# Reshaping an antibody's loops against alanine–tRNA ligase

The target is an alanine–tRNA ligase, possibly a single domain, from a marine sediment metagenome: MTDLIRDRLKSVVVVLGTVYENKPVFLAAVTPDLTARGYNAGEIVKRVAEVAGGGGGGKAGLAQAGGKHKDKLDEALRLVRKLV

The binder starts as this antibody Fv: VH: EVQLVESGAEVKKPGASVKVSCKASGYTSGIKVFTWVRQAPGQGLEWMGWIIFIIGMTNYAQRLQGRVTMTTDTSTSTAYMELRSLRSDDTAVYYCARIAFTSDSDGHPFFDPWGQGTLVTVSS VL: DIQMTQSPSSLSASVGDRVTITCRASQSVRNRLNWYQQKPGKAPKLLISAASSLGSGVPSRFSGSGSGTDFTLTISSLQPDDFATYYCQQTKSYYDTFGQGTKLEIK

Predicted complex (target, then binder):
């Protein structure tokens, strides 16, 4: 069973994290008004996943990434506040 | 192994609303994002928006803003798309699909699998 | 929005032919380009992701190439099962868009 953990920094930026098959998985979503201002879900989720030893990406509005170290899940999600 | 099963065909009058369901089964993946795409008879594909299943966050195509609402019911693993103020040019097959991402370092999004489609006919 | 234009709109070909379908974007989408196959009365099915990556279970006679604005789907040796309409999709912008489709008919 995968646990779903999310952290919402602003009403228009969402980062979710969970453990799937003993590895962290992350999803980032950004509303169009913020993508027009230069926010990028792919860049956010890549930076978050790197804390957990992984990588990934996607498009400016929606992106997914995975990590290697599930014990880093909370640390990775805490980074989100520094990225926005 | 993931399957998306949509609700049955509907016939509606102009000005009415329609709500199409998409039930997901057989999935083992973590965070689910669903999308809706419609296809008018003899026409191409039009993206309508997406919804993040567990939290209900949505983004809609600009052309449909104000007329479309997407929701989820996590207890039944079902996503919904409601289209209001129907017109005859809303006659289409409505597909749900899962947004998946490639496992490479770029995480490219694509739609797989798709539901079987729901025909909505809007006629007087 | 990024407009996607497919060529040709339709074509007829014989079993065994090499078939090429093109897709052009109104601005660069890098490799954010997918190809789908749709048979009559059926949902679209993924063929190619990220311009060139074969989808699961897709026969090796299908290939994709290109980057930026110009993309090509190739069927190296057309089979009867390949009768379908083919769509490209860009996924670079916030709003996905599809090409208008290319209908492939087998002679």
């Amino acid at each position: 069973m995968t646990d779903l953990i999310r952290d919402r920094l602003k009403s228009v930026v969402v980062v979710l994290g969970t453990v799937y098959e003993n590895k962290p998985v992350f999803l980032a979503a950004v509303t169009p008004d913020l993508t027009a201002r230069g926010y990028n879900a792919g860049e956010i989720v890549k930076r978050v996943a790197e804390v957990a030893g992984g990588g990934g990406g996607g498009k400016a509005g929606l992106a997914q990434a995975g990590g290697k170290h599930k014990d880093k899940l909370d640390e990775a999600l805490r980074l989100v506040r520094k990225l926005v | 192994e993931v399957q998306l099963v949509e609700s049955g065909a509907e016939v509606k009058k102009p000005g009415a609303s329609v709500k199409v369901s998409c039930k997901a089964s057989g999935y083992t993946s973590g965070i689910k994002v669903f999308t809706w795409v419609r296809q008018a008879p003899g026409q191409g594909l039009e993206w309508m928006g997406w919804i993040i299943f567990i939290i209900g966050m949505t983004n809609y195509a600009q052309r449909l803003q104000g007329r479309v609402t997407m929701t989820t019911d996590t207890s039944t693993s079902t996503a919904y798309m409601e289209l209001r103020s129907l017109r005859s040019d809303d006659t289409a097959v409505y597909y749900c699909a899962r947004i998946a991402f490639t496992s490479d370092s770029d995480g490219h999004p694509f739609f797989d699998p798709w539901g079987q489609g729901t025909l909505v006919t809007v006629s007087s | 929005d990024i407009q996607m234009t497919q060529s040709p709109s339709s074509l007829s070909a014989s079993v065994g032919d090499r078939v090429t379908i093109t897709c052009r974007a109104s601005q660069s989408v890098r490799n954010r380009l997918n190809w789908y196959q749709q048979k009559p009365g059926k949902a679209p099915k993924l063929l190619i992701s990220a311009a060139s990556s074969l989808g699961s279970g897709v026969p090796s006679r299908f290939s994709g190439s290109g980057s930026g604005t110009d993309f090509t789907l190739t069927i190296s040796s057309l089979q009867p099962d390949d009768f379908a309409t083919y769509y490209c999709q860009q996924t670079k912008s916030y709003y996905d868009t599809f090409g208008q489709g290319t209908k492939l008919e087998i002679k």

Every structure and outcome here is computed, and none is measured. Numbering runs sequentially along each chain.

The heavy chain covers a hydrophobic strand surface that includes target V14, L16, L27 and L62. The light chain meets the target's G58–G61 loop, where light D96 forms a salt bridge with K59.

## Heavy T28W and W50H

What happens if tryptophan replaces heavy T28, which grazes target Y20, and histidine replaces W50, which rests on target L62? The pair is predicted to destabilize the complex. W28 finds no lasting partner, and although H50 still meets L62, heavy V33 and F101 lose target L27. Weaker hydrophobic cover may be responsible.

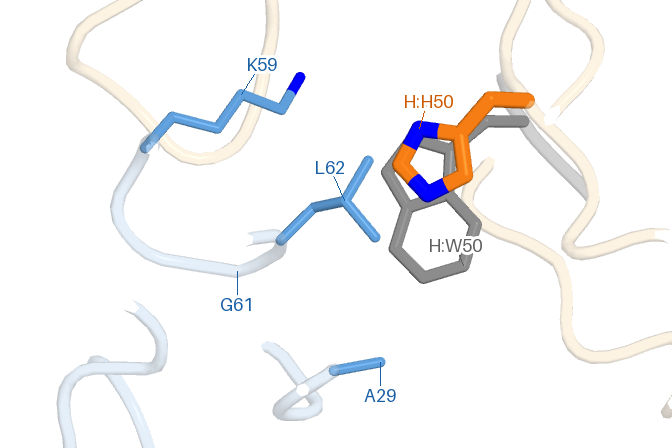
Heavy W50H near target K59 and L62, with the old side chain gray, the new one orange and target residues blue. Only one of the repeated predictions is pictured each time, with dashes for its possible hydrogen bonds; a bond that most other predictions lack is treated as absent in the text.

## Heavy G30P

Heavy G30 only skims target T18 and Y20, so how does proline compare? It is predicted to stabilize the complex, and joins the working design. Its ring settles against both residues, probably adding buried surface while stiffening the loop. Light T91 also gains a hydrogen bond with target K59.

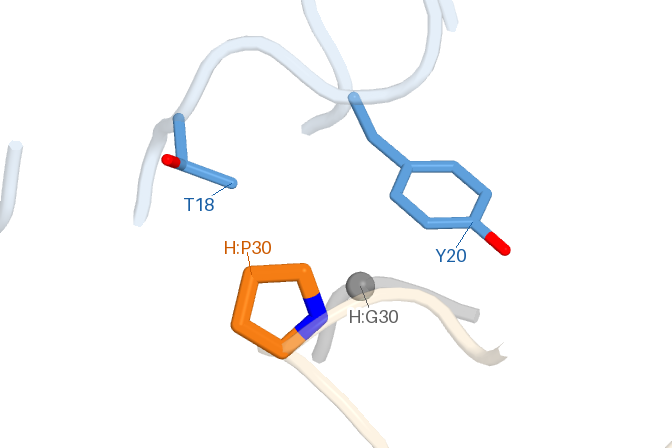
Heavy G30P beside target T18 and Y20.

## Heavy I31L and I52K

Heavy I31 lies across target L16, T18 and V25–L27, while I52 touches L27. Can leucine and lysine take their places? This mutant is predicted to destabilize the complex severely, and no reliable binding arrangement emerges. Burying lysine's charge against L27 is a plausible cause, though the changes are not separated here.

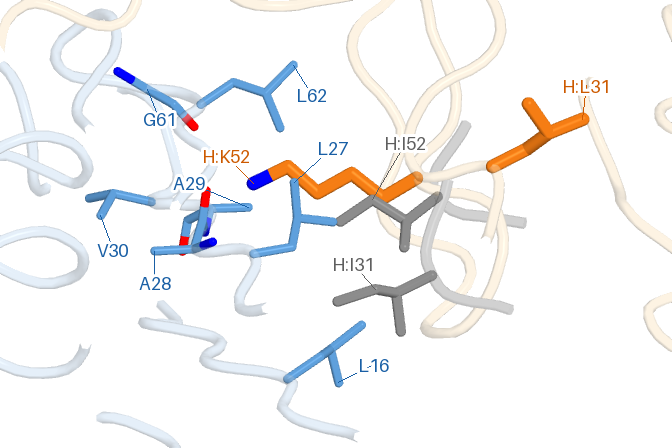
Heavy I31L and I52K, laid onto the earlier pose, near target L16, L27 and L62.

## Heavy S29D and P30Y

Heavy S29 contacts target Y20, and P30 contacts both T18 and Y20. What do aspartate and tyrosine do here? Together they are predicted to destabilize the complex. Both reach Y20, but position 30 gives up T18 and heavy I31 loses target V25, suggesting a less snug loop.

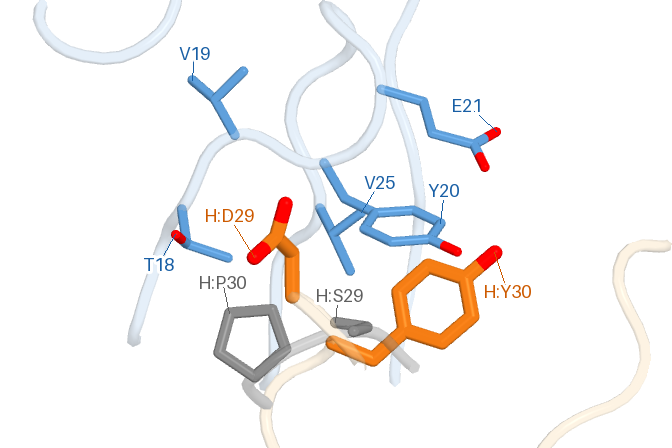
Heavy S29D and P30Y near target T18, Y20 and V25.

## Heavy D106H

Does histidine matter at heavy D106, whose backbone hydrogen-bonds to that of target G58? Predicted stability is essentially unchanged. The bond survives, presumably because it involves no side-chain atoms.

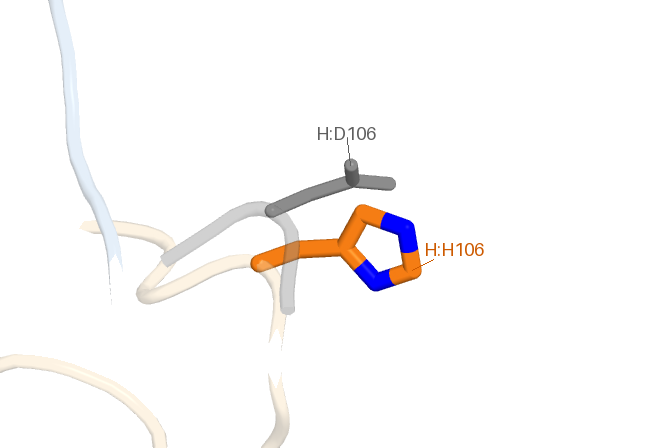
Heavy D106H, with no target residue near enough to draw.

## Heavy D106T

What about threonine at the same G58-bonded aspartate? The complex is again predicted to be about as stable. The backbone bond persists, so the charge seems dispensable. The working design keeps D106.

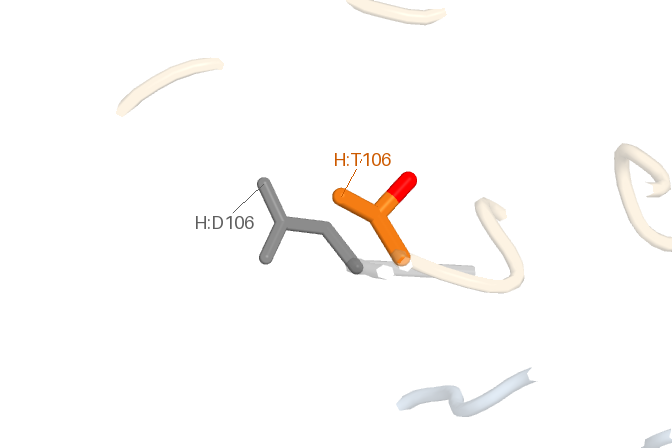
Heavy D106T, with no target residue within drawing range.

## Heavy G107F and P109A

Heavy G107 brushes target G57 and G58, and P109 brushes K59. How do phenylalanine and alanine fare? They are predicted to destabilize the complex. F107 spreads over target G55–G57, Q64 and A65, but the hydrogen bonds from heavy D106 to G58 and light T91 to K59 disappear. Either change might shift the loop.

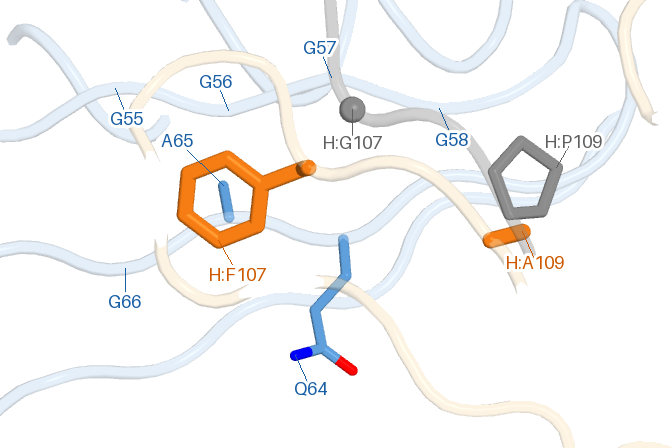
Heavy G107F and P109A near target G55–G58 and Q64.

## Heavy I52V

Does trimming heavy I52, which sits against target L27, to valine make a difference? The prediction shows little, and isoleucine stays. Valine still reaches L27, so a slightly smaller hydrophobic side chain appears sufficient.

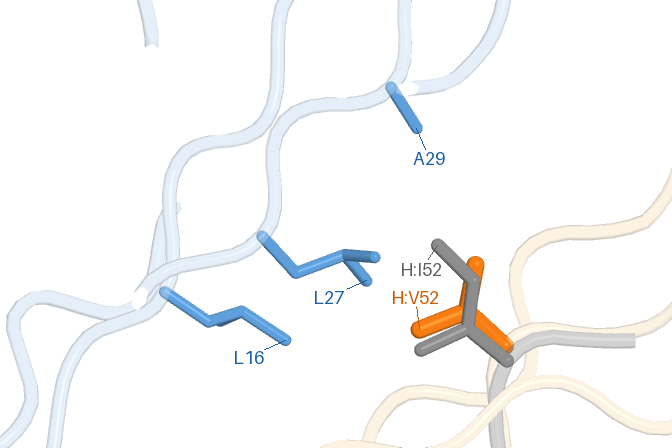
Heavy I52V near target L16, L27 and A29.

## Heavy G107L and light T91S

Heavy G107 sits at the edge of target G57 and G58, while light T91 hydrogen-bonds with K59. What follows from leucine and serine? The mutant is predicted to destabilize the complex sharply. L107 contacts target G56 and G57, but S91 loses the bond. That loss may contribute, though the contacts hardly explain so large a drop.

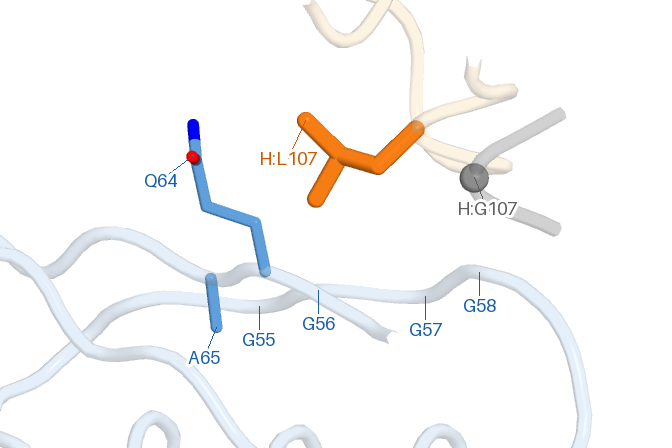
Heavy G107L beside target G55–G58.

## Heavy S29F and I31L

Heavy S29 touches target Y20, and I31 covers L16, T18 and V25–L27. How do phenylalanine and leucine compare? They are predicted to stabilize the complex, and both enter the working design. F29 spans target Y20, V25 and Q64, L31 keeps isoleucine's partners, and heavy T28 gains a hydrogen bond to Y20. The ring's wider reach is the likeliest explanation, though it is not tested alone. Leucine's fit here also points to I52K in the earlier pairing.

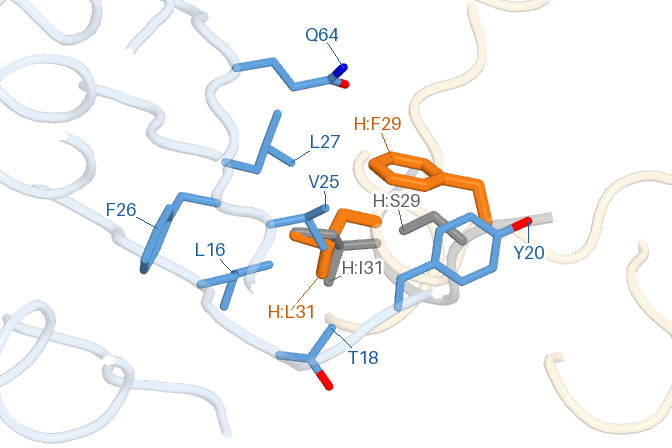
Heavy S29F and I31L among target L16, Y20, V25 and Q64.

## Light Y94D and Y95H

Light Y94 hydrogen-bonds to target V30's backbone and lies against V30–P32, T35 and G61, while Y95 grazes P32. What if they become aspartate and histidine? The pair is predicted to stabilize the complex and is carried forward. D94 touches target A60 and hydrogen-bonds to G61's backbone, while H95 has no consistent partner. Heavy M57 gains target T31, and P109 gains K59. A compact polar residue may suit this loop, but with so much tyrosine contact lost, the explanation is uncertain.

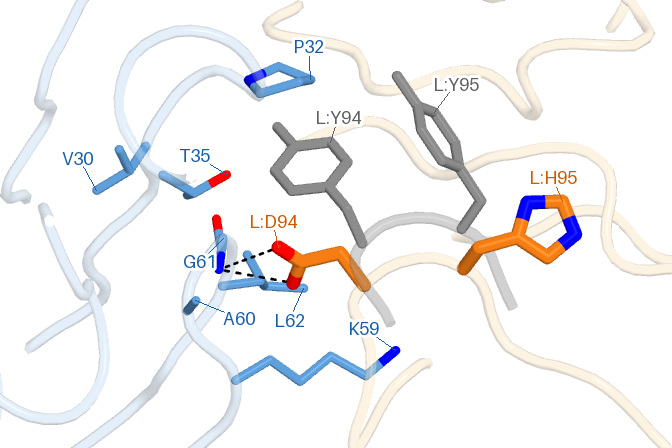
Light Y94D and Y95H near target P32 and K59–G61.

## Heavy L31H

Can histidine stand in for heavy L31 over target L16, T18 and V25–L27? Predicted stability holds roughly level. H31 trades T18 for G17 and keeps the rest, so its flat ring may cover the patch comparably. Leucine stays.

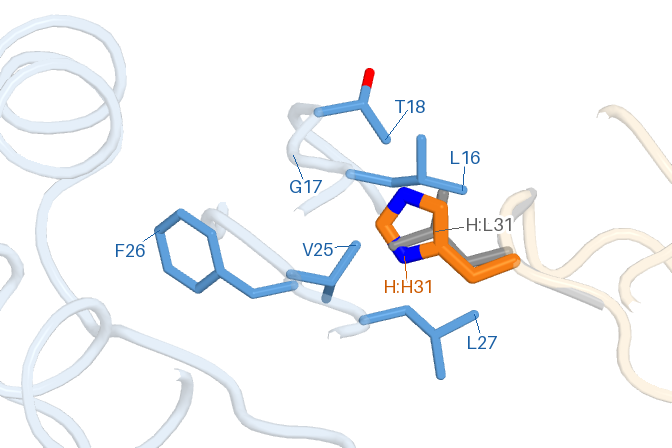
Heavy L31H against target L16–T18 and V25–L27.

## Heavy F101H and D104F

Heavy F101 rests on target L62–Q64, and D104 skims G55 and G56. What comes of histidine and phenylalanine, respectively? No clear change in stability is predicted, and neither is kept. H101 retains only Q64, while F104 reaches target Y20 and V25 and forms a backbone bond with G66. Gains and losses may cancel.

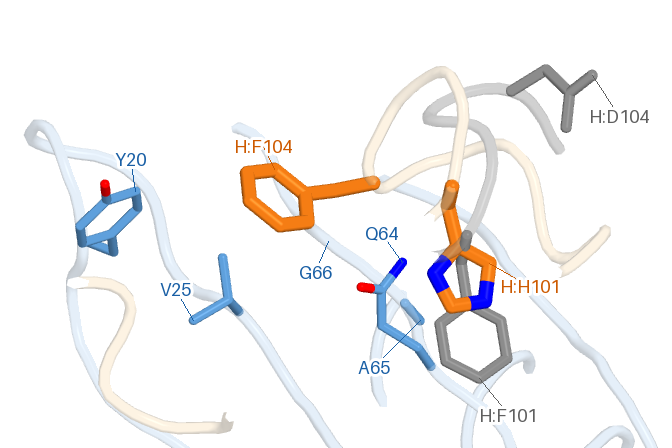
Heavy F101H and D104F near target Y20, V25 and Q64, with the old binder laid onto the new pose.

## Heavy L31F and D106E

Heavy L31 covers the patch around target L16 and L27, while D106 now only grazes G56–G58. Do phenylalanine and glutamate alter things? The complex is predicted to be about as stable, so the working design stands. F31 keeps leucine's partners and adds target G17, while E106 remains peripheral. Position 31 seems to have room for a ring.

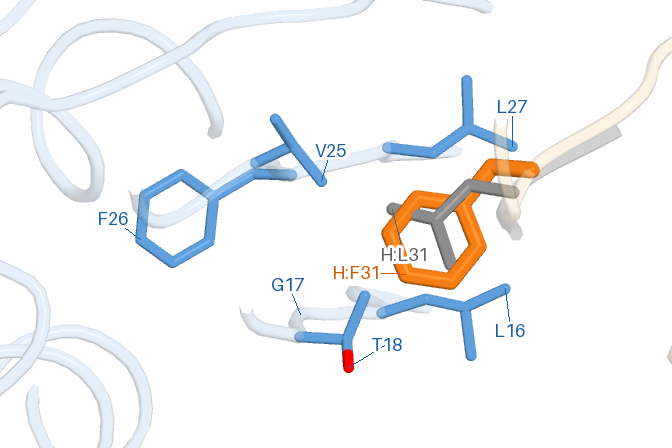
Heavy L31F against target L16–T18 and V25–L27.

## Heavy V33F

How does phenylalanine do at heavy V33, which contacts target L27 and L62? It is predicted to destabilize the complex. F33 meets the same leucines and new hydrogen bonds appear elsewhere, but heavy I52 loses L62 and P109 loses target K59. The ring probably crowds its neighbors.

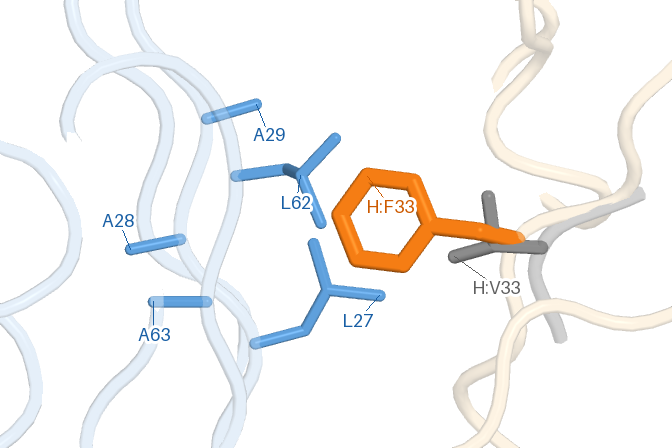
Heavy V33F near target L27 and L62.

## Heavy G107R

What does arginine do at heavy G107, which skirts target G56–G58? It leaves predicted stability much the same and is not adopted. R107 contacts target G56, G57 and A65 and hydrogen-bonds to Q64, perhaps offsetting heavy S105's lost bond with target K46. Size alone therefore seems not to explain the earlier position 107 mutants.

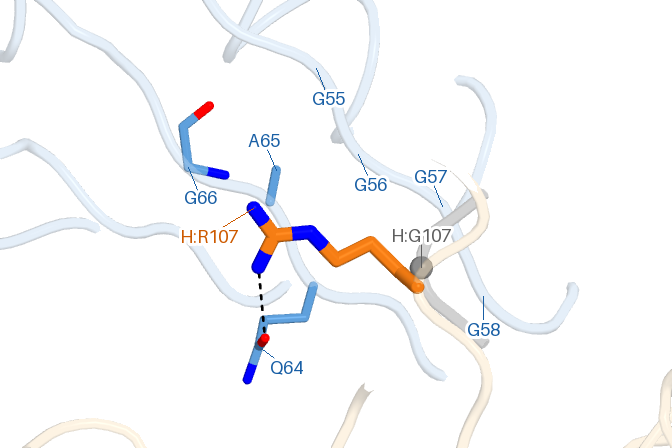
Heavy G107R near target G56, G57, Q64 and A65.

## Heavy I54F and light R32K

Heavy I54 brushes target L16, and light R32 hydrogen-bonds to G58's backbone. What about phenylalanine and lysine? Predicted stability scarcely moves, and both originals stay. Neither replacement holds a lasting contact, which suggests that arginine's bond contributes little.

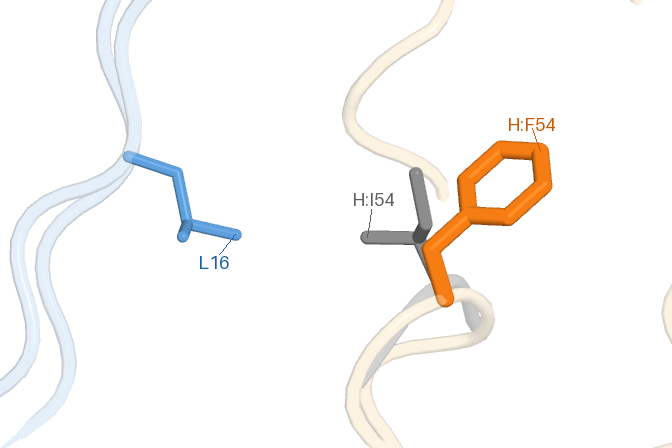
Heavy I54F near target L16.

## Light S93T

Light S93 makes a backbone hydrogen bond with target K59, so does threonine differ? The complex is predicted to be about equally stable, and serine stays. The bond remains, apparently indifferent to the extra methyl group.

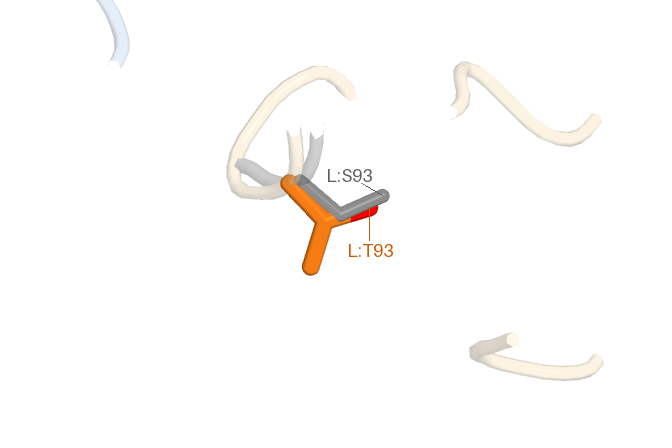
Light S93T, with no target residue close enough to show.

## What this target wants

The best design carries heavy S29F, G30P and I31L with light Y94D and Y95H. It is predicted to form a far more stable complex than the start, with a confidently modelled interface: VH: EVQLVESGAEVKKPGASVKVSCKASGYTFPLKVFTWVRQAPGQGLEWMGWIIFIIGMTNYAQRLQGRVTMTTDTSTSTAYMELRSLRSDDTAVYYCARIAFTSDSDGHPFFDPWGQGTLVTVSS VL: DIQMTQSPSSLSASVGDRVTITCRASQSVRNRLNWYQQKPGKAPKLLISAASSLGSGVPSRFSGSGSGTDFTLTISSLQPDDFATYYCQQTKSDHDTFGQGTKLEIK

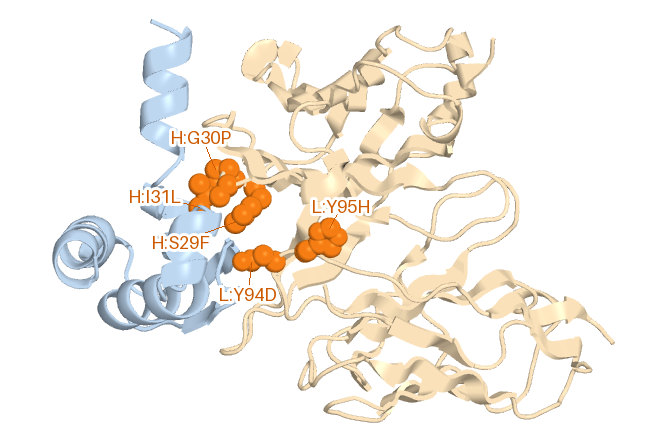
The final complex, with the target pale blue, the binder pale orange and the changed side chains as orange spheres.

The predictions favor close hydrophobic cover of the target's strands. Around target T18, Y20 and V25, that means proline at heavy 30 and phenylalanine at 29, alongside leucine at 31, where histidine or phenylalanine also fits. Over target L27 and L62, they favor compact aliphatic residues at heavy 33 and 52, flanked by aromatic W50 and F101. Heavy M57 extends the cover across target V12, V14 and A29–T31.

At the target's G58–G61 loop, the favored partners are polar: light D96 pairs with K59, light S93 hydrogen-bonds with it, and light D94, introduced with H95, bonds to G61's backbone. Heavy 106 accepts varied side chains.

The predictions argue against a large ring at heavy 33 and probably against a charge at 52. They also disfavor heavy T28W with W50H, S29D with P30Y, and the tested pairings of a bulky hydrophobe at heavy 107 with heavy P109A or light T91S. Added contacts alone are a poor guide, since they can come at the expense of neighboring ones.